Biochemist: What surface does this nanobody cover on its target, a flavin reductase family protein from Hyphomicrobiales? Both chains are numbered sequentially.

Target: MSHNDIPRDDHRLTAAPVPAASSVTASTYRSAMAQVAAPVHIITTLCGDGRYGMTATAVCSVTDTPPRLLVCINRSSQSYERFLESRILAVNTVAANQQELAATFAGAGGVKDMTERFGQGRWDALETGAPILADAIASFDCRLVDSTRQSSHDVLFCEVIALKTTANVPPLLYFDRRFTSLTS

Starting binder: QVQLVETGGGLVQAGGSLRLSCAASGSTDSIFLMGWFRQAPGKEREFVATILWSDDNTYYADSVKGRFTISRDNGKNMVYLQMHSLKPEDTAIYYCAAIDADFFSSGDEFDYWGQGTQVTVSS

Here is the predicted structure of the unmutated complex.
């Protein structure tokens, strides 16, 4: 028996196609991410003479030098082009008692019309003109400074140029595919 | 992904009742919101009712409040629309729709639609 031909280790010839599609699917990924509790935000902008907004959880602080956050925006969103065109946005971190408003900006009640959405809740402005939700836990008024495409989403990097907070209000969370809050 | 199939449509006299059912299949544990829209001939599709999948909060168009009730059975992956006091103006194709909650930034668009079921209310 010849021992001369231990094959070069060529795992690509012996490997089945990468099983990631069978072991990590969009469905299993979403199920796992549903267990990662997240604050709920309403992301807003002013574009031309119109106000636009959508509920989101994909917000993360990047650095505080300078103050910068990121937001992931689905490129198929009705408001996607508005954020890129205006280059401003506000991140309004929703309080637990504002769940109904967050549901509205997520499509509850079938409300797609922005005039109707913004008719609910009270909205101010800080520096950019992006709508600032009164009594939100925090509102971050931002200028878009960079973006990168990641398949279905753009990651928008935003410099925080003004902000507002509300003391002593519990946050609205999304966990296990439901709205919830911190309790005492 | 998620597939939606409506049943229970039909012909009914004005003042009558009808119950629509929507069966969801596929990745149904990702549903945030389900509901019903309708489209009469020559008109745009309009909102009827929605229900949050996890906490029973319901939302109704003004034109159906007090007459229609949306409900869900998560064990059977079903959403129902119980319609009472039907009027000729309720005649339309009724569509089941759903929003998937697993996107990290909501598109705020209904992602999934059924094929529709006809409801006809005779005078």
């Amino acid at each position: 028996m010849s021992h001369n031909d231990i094959p070069r280790d060529d795992h690509r010839l012996t490997a089945a196609p990468v099983p990631a599609a069978s072991s990590v699917t969009a469905s299993t990924y979403r199920s796992a991410m549903a267990q990662v509790a997240a604050p709920v935000h309403i992301i807003t902008t002013l574009c031309g003479d119109g106000r636009y907004g959508m509920t989101a959880t994909a917000v993360c602080s990047v650095t505080d030098t300078p103050p910068r956050l990121l937001v992931c925006i689905n490129r198929s969103s009705q408001s996607y082009e508005r954020f890129l065109e205006s280059r401003i946005l506000a991140v309004n971190t929703v309080a637990a008692n504002q769940q109904e408003l967050a549901a509205t900006f997520a499509g509850a009640g079938g409300v797609k019309d922005m005039t109707e959405r913004f008719g609910q809740g009270r909205w101010d402005a800080l520096e950019t003109g992006a709508p600032i939700l009164a009594d939100a836990i925090a509102s971050f008024d931002c200028r878009l400074v960079d973006s990168t495409r990641q398949s279905s989403h753009d990651v928008l990097f935003c410099e925080v140029i003004a902000l507002k907070t509300t003391a002593n209000v519990p946050p609205l969370l999304y966990f296990d595919r439901r709205f919830t809050s911190l309790t005492s | 992904q998620v597939q939606l199939v409506e049943t229970g449509g039909g012909l009914v006299q004005a003042g009558g009742s009808l119950r629509l059912s929507c069966a969801a299949s596929g990745s149904t544990d990702s549903i945030f919101l389900m509901g019903w829209f309708r489209q009469a001939p020559g008109k745009e599709r309009e909102f009827v009712a929605t229900i949050l999948w996890s906490d029973d909060n319901t939302y109704y168009a003004d034109s159906v409040k007090g007459r229609f009730t949306i409900s869900r059975d998560n064990g059977k992956n079903m959403v129902y629309l119980q319609m009472h006091s039907l009027k000729p103006e309720d005649t339309a194709i009724y569509y089941c729709a759903a929003i998937d909650a697993d996107f990290f930034s909501s598109g705020d668009e209904f992602d999934y639609w059924g094929q529709g079921t006809q409801v006809t209310v005779s005078s």

Structural biologist: It covers a patch of helices, strands and loops: a hydrophobic area around M33, Y174 and F179, a small-residue stretch from A106 to G110, and the arginines R30, R117, R177 and R178. Every structure here is a model, and every binding outcome is a prediction drawn from those models.

Biochemist: The first trial changes the binder's S to Y at position 27, S to W at 30, D to T at 108 and F to S at 110. What happens?

Structural biologist: Computed binding goes down sharply. In CDR1, W30 lies against target R30 and R177, while Y27 finds no steady partner. In CDR3, T108 reaches target N74 but gives up the aspartate's salt bridge to R117, and S110 contacts nothing. The pose shifts too, so blame is hard to assign.

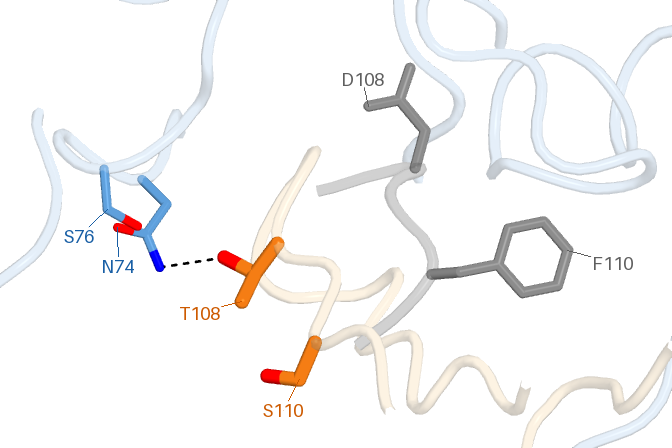
D to T at 108 and F to S at 110 near target N74 and S76, with the old binder overlaid on the new pose, old side chains gray, new ones orange and target residues blue. In every panel, a dashed line is a polar contact in that particular model; the text goes by what most predictions agree on, which may be fewer bonds.

Biochemist: What about L to W at position 33, in CDR1?

Structural biologist: That is expected to hurt. Tryptophan keeps leucine's contact with target A108 and adds A103, but binder D29 loses its salt bridge to target R177. The larger ring may nudge its neighbors out of place.

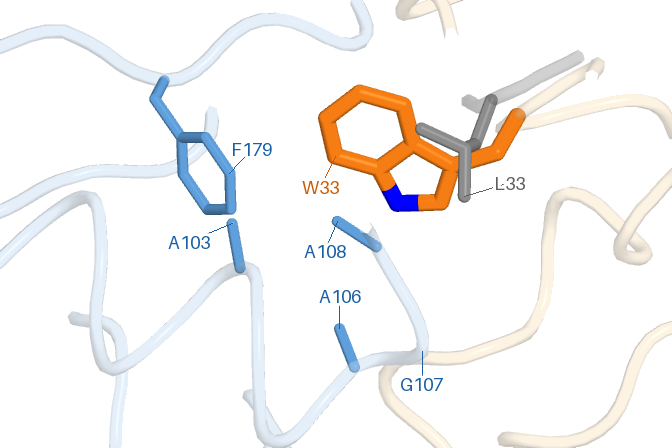
L to W at 33, with target A103, A108 and F179.

Biochemist: And L to H at position 52, S to G at 54, D to A at 55 and S to W at 106?

Structural biologist: The set is predicted to be damaging. In CDR2, H52 settles against target F179 and A55 has no partner, while G54 loses serine's hydrogen bonds to R177 and R178. In CDR3, W106 spreads over target T55, Y174 and F179, but binder F104 leaves target A58. Extra hydrophobic contact apparently fails to repay the losses.

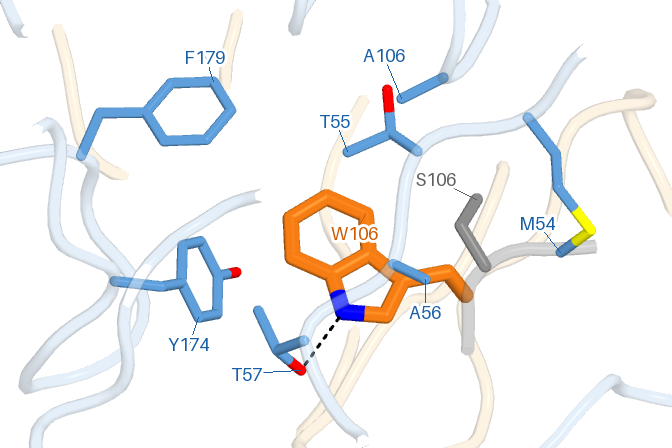
S to W at 106, with target T55, T57, Y174 and F179.

Biochemist: Suppose D goes to S at position 29, S to V at 54 and D to V at 55?

Structural biologist: That is predicted to destabilize the complex greatly. S29 keeps a backbone bond to target R177 but loses the salt bridge and the bond to S31. V54 rests on target R177 and R178 without hydrogen bonding, and V55 has no partner. This arginine-rich edge probably prefers polar company.

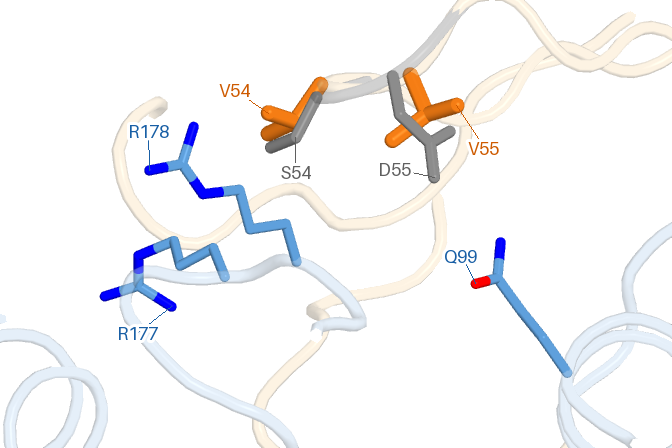
S to V at 54 and D to V at 55, with target Q99, R177 and R178.

Biochemist: How does S to N at position 54 fare, with D to F at 102, F to Y at 103 and F to L at 104?

Structural biologist: Computed binding goes up, making this the parent sequence. N54 still bonds to the backbone of target R177, and CDR3 rearranges. Binder positions 102 and 103 have no steady contacts beforehand; now F102 covers target Y29 and R30, and Y103 bonds to the backbone of M33 and T57. L104 moves from phenylalanine's site by target Y29 and M33 onto Y174 and F179. Fuller hydrophobic coverage plausibly helps, though no substitution is isolated.

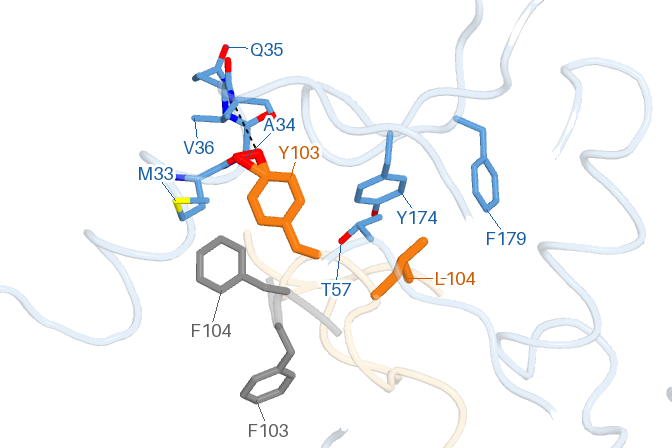
F to Y at 103 and F to L at 104, overlaid on the new pose, with target M33, T57, Y174 and F179.

Biochemist: On that parent, what does S to G at position 106 do?

Structural biologist: It is predicted to be tolerated, with no real change, so the parent stays. Serine only grazes the target here. Glycine gains a backbone bond to target T55, while binder Y103 loses one to T57, perhaps an even trade.

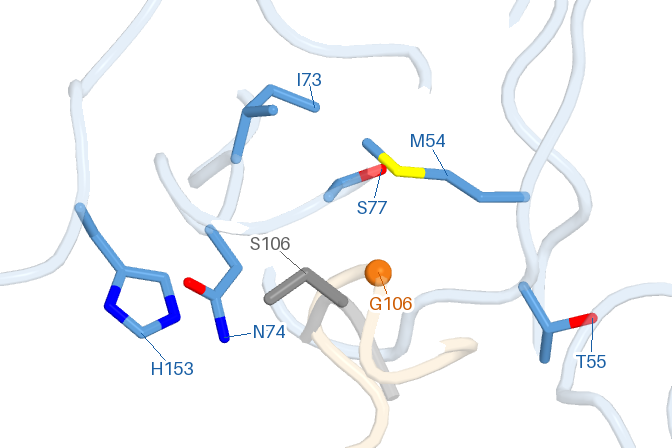
S to G at 106, with target M54, T55 and N74.

Biochemist: And D to S at position 100, in CDR3?

Structural biologist: It is expected to help, and is carried forward. The aspartate only brushes target R30, and serine has no steady contact. However, binder D29 gains a salt bridge to that arginine, and F102 reaches target M33. Removing a competing acid may free the arginine for a better pairing.

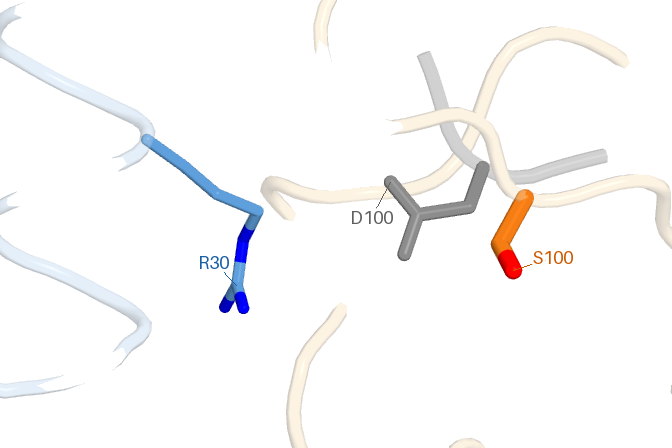
D to S at 100, with target R30.

Biochemist: Does S to G at position 106 behave differently on this parent?

Structural biologist: Computed binding again holds level, and the parent stays. Serine's hydrogen bond to target N74 disappears, suggesting it contributes little.

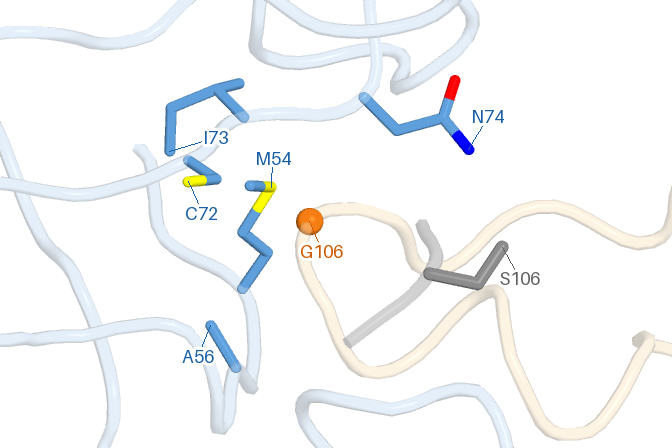
S to G at 106, overlaid on the new pose, with target M54, A56 and N74.

Biochemist: What about D to N at position 111?

Structural biologist: It is predicted to be neutral, and is not kept. Neither residue steadily contacts the target from this part of CDR3, so the charge seems unimportant.

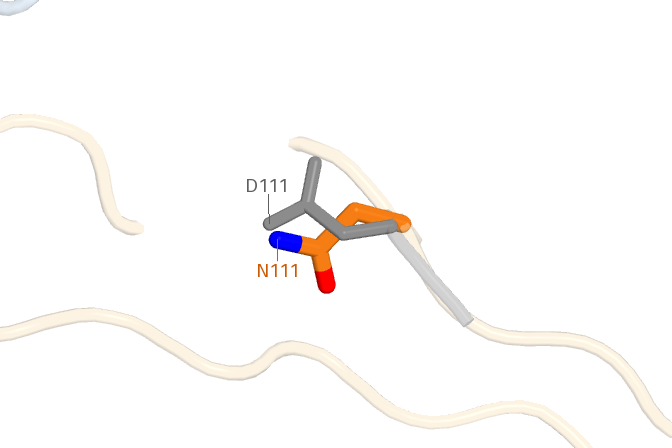
D to N at 111, with no target residue close enough to draw.

Biochemist: Now take L to A at position 33 together with S to G at 106 and D to N at 111.

Structural biologist: The combination is predicted to stabilize the complex, and becomes the parent sequence. A33 gives up leucine's contact with target A108, G106 loses the bond to N74, and N111 remains out of contact. Meanwhile, binder S105 bonds to target N74 and D108 settles on M54. The other two substitutions are neutral alone, which points toward the alanine or a joint effect. Less bulk at 33 may ease seating, consistent with the tryptophan result.

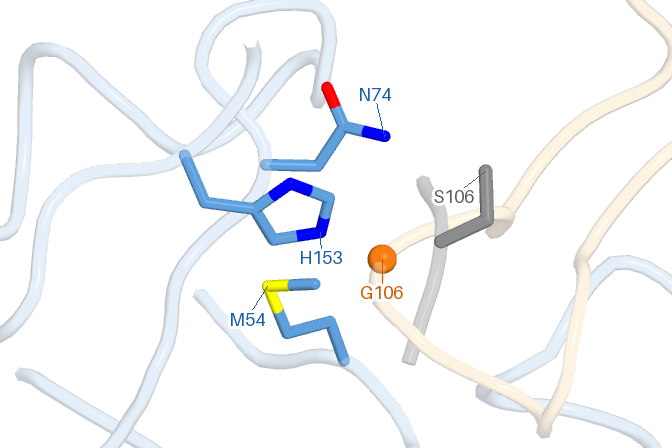
S to G at 106, with target M54, N74 and H153.

Biochemist: What follows from Y to T at position 103?

Structural biologist: Computed binding goes down. Tyrosine lies against target M33, A38 and T57 and hydrogen bonds to the backbone of V36, whereas threonine merely skims T57. It is probably too short for this site.

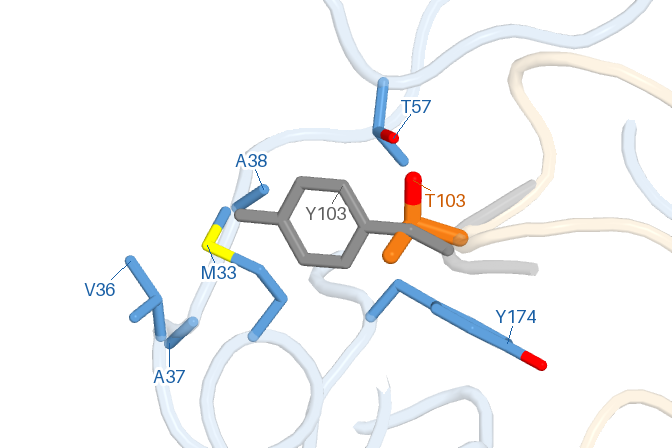
Y to T at 103, with target M33, V36, A38 and T57.

Biochemist: And S to L at position 30, F to R at 32, L to A at 52 and D to E at 108?

Structural biologist: These are predicted to be severely damaging. The variant has no reliable modeled placement, so its contacts are unknown. In the parent, binder S30 is peripheral, F32 covers target A106, Y174 and F179, L52 touches F179, and D108 bonds to S77 and R117. Putting a charge on that hydrophobic patch is one plausible cause.

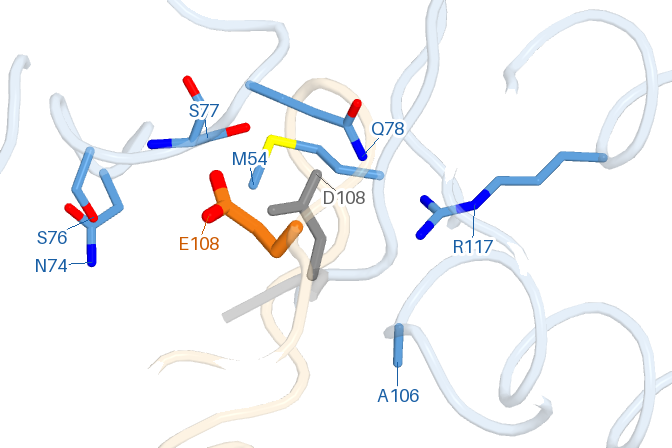
D to E at 108, with the variant overlaid on the earlier pose beside target M54, S77 and R117.

Biochemist: How about Y to F at position 59, F to L at 102, L to I at 104 and D to N at 108?

Structural biologist: They are expected to hurt badly. F59 lacks the hydroxyl that bonds to target E100. L102 and I104 roughly swap sites, with L102 on target Y174 and F179 and I104 on Y29. N108 loses the bonds to target S77 and R117. Individually conservative changes seem to add up to a misplaced CDR3.

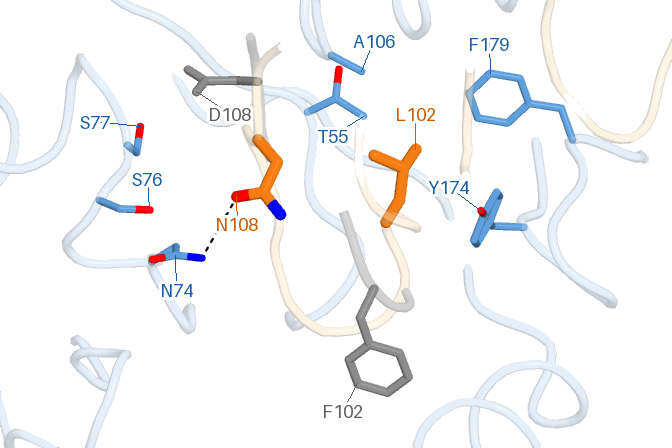
D to N at 108 and F to L at 102, with target S77, A106, Y174 and F179.

Biochemist: What of S to G at position 30, N to S at 57, F to W at 102 and Y to H at 103?

Structural biologist: Computed binding falls steeply. G30 and S57 give up only faint contacts, and W102 keeps phenylalanine's partners. H103, however, loses tyrosine's hold on target M33, V36 and A38, echoing threonine. Binder N54 also loses target R177, so the cost may be shared.

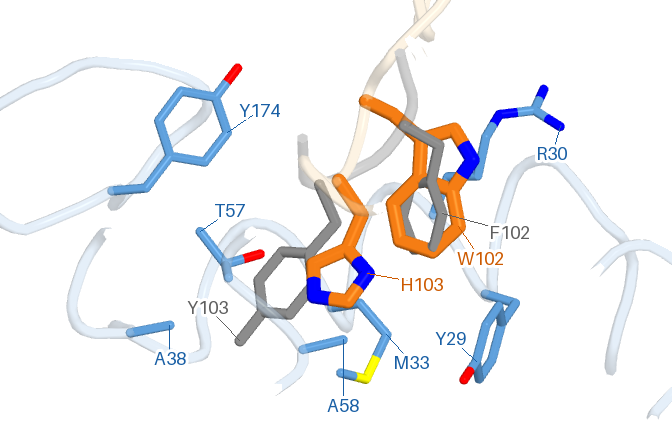
Y to H at 103 and F to W at 102, with target Y29, R30, M33 and T57.

Biochemist: And S to G at position 27, S to G at 105 and D to E at 108?

Structural biologist: A large destabilization of the complex is predicted. Position 27 stays marginal, but G105 loses serine's backbone bonds to target N74 and H153. The longer E108 leaves target S77 and R117 for N74, and binder Y103 slips off V36 and A38. Added flexibility and length may both unsettle the loop.

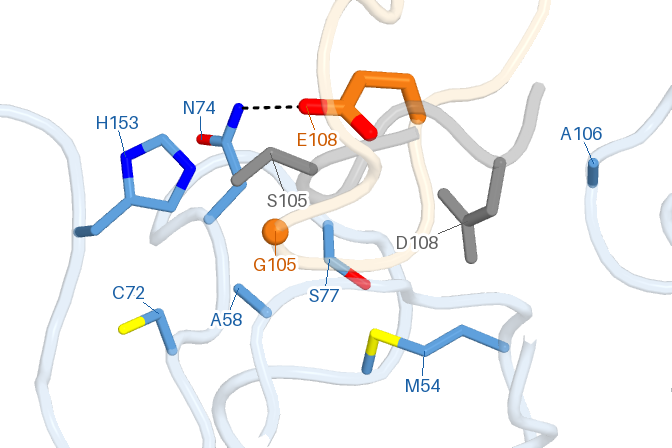
D to E at 108 and S to G at 105, with target M54, N74, S77 and H153.

Biochemist: What happens with N to S at position 54, F to S at 102 and Y to R at 103?

Structural biologist: They are predicted to be tolerated, without gain, so the parent stays. S54 preserves the bonds to target R177 and R178, while S102 keeps only R30 of phenylalanine's partners. R103 lies against target M33 and bonds to the backbone of M33 and V36. Length and a hydrogen bond donor may therefore matter more than a ring there.

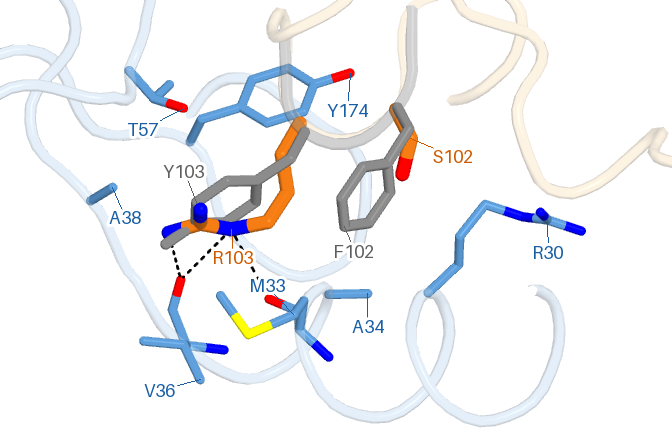
Y to R at 103 and F to S at 102, with target R30, M33 and V36.

Biochemist: Which design comes out best overall?

Structural biologist: The one carrying A33, N54, S100, F102, Y103, L104, G106 and N111. Its computed binding is far above the starting design's, and its interface is modeled confidently.

Final binder: QVQLVETGGGLVQAGGSLRLSCAASGSTDSIFAMGWFRQAPGKEREFVATILWNDDNTYYADSVKGRFTISRDNGKNMVYLQMHSLKPEDTAIYYCAAISAFYLSGGDEFNYWGQGTQVTVSS

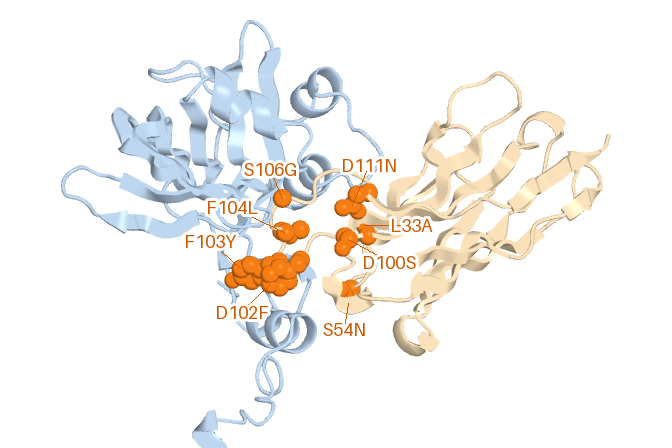
The whole final complex, with the target pale blue, the binder pale orange and side chains that differ from the start as orange spheres.

Biochemist: So what does this target want from a binder?

Structural biologist: The predictions favor hydrophobic binder residues at 32, 52 and 104 over target F179 and its surroundings, and a long hydrogen bond donor at 103 reaching the backbone of target V36. Phenylalanine at 102 covers target Y29 and M33 but appears replaceable. Along the arginine edge, they favor aspartate at binder position 29, serine or asparagine at 54, and neutral serine over aspartate at 100. Binder F47 and Y59 cover the target's glycine-rich loop, while S105 and D108 hold CDR3 in place.

They disfavor bulk at binder position 33 and short side chains at 103. Every variant replacing D108 has far lower computed binding, though always alongside other substitutions, so keeping that aspartate is the cautious choice.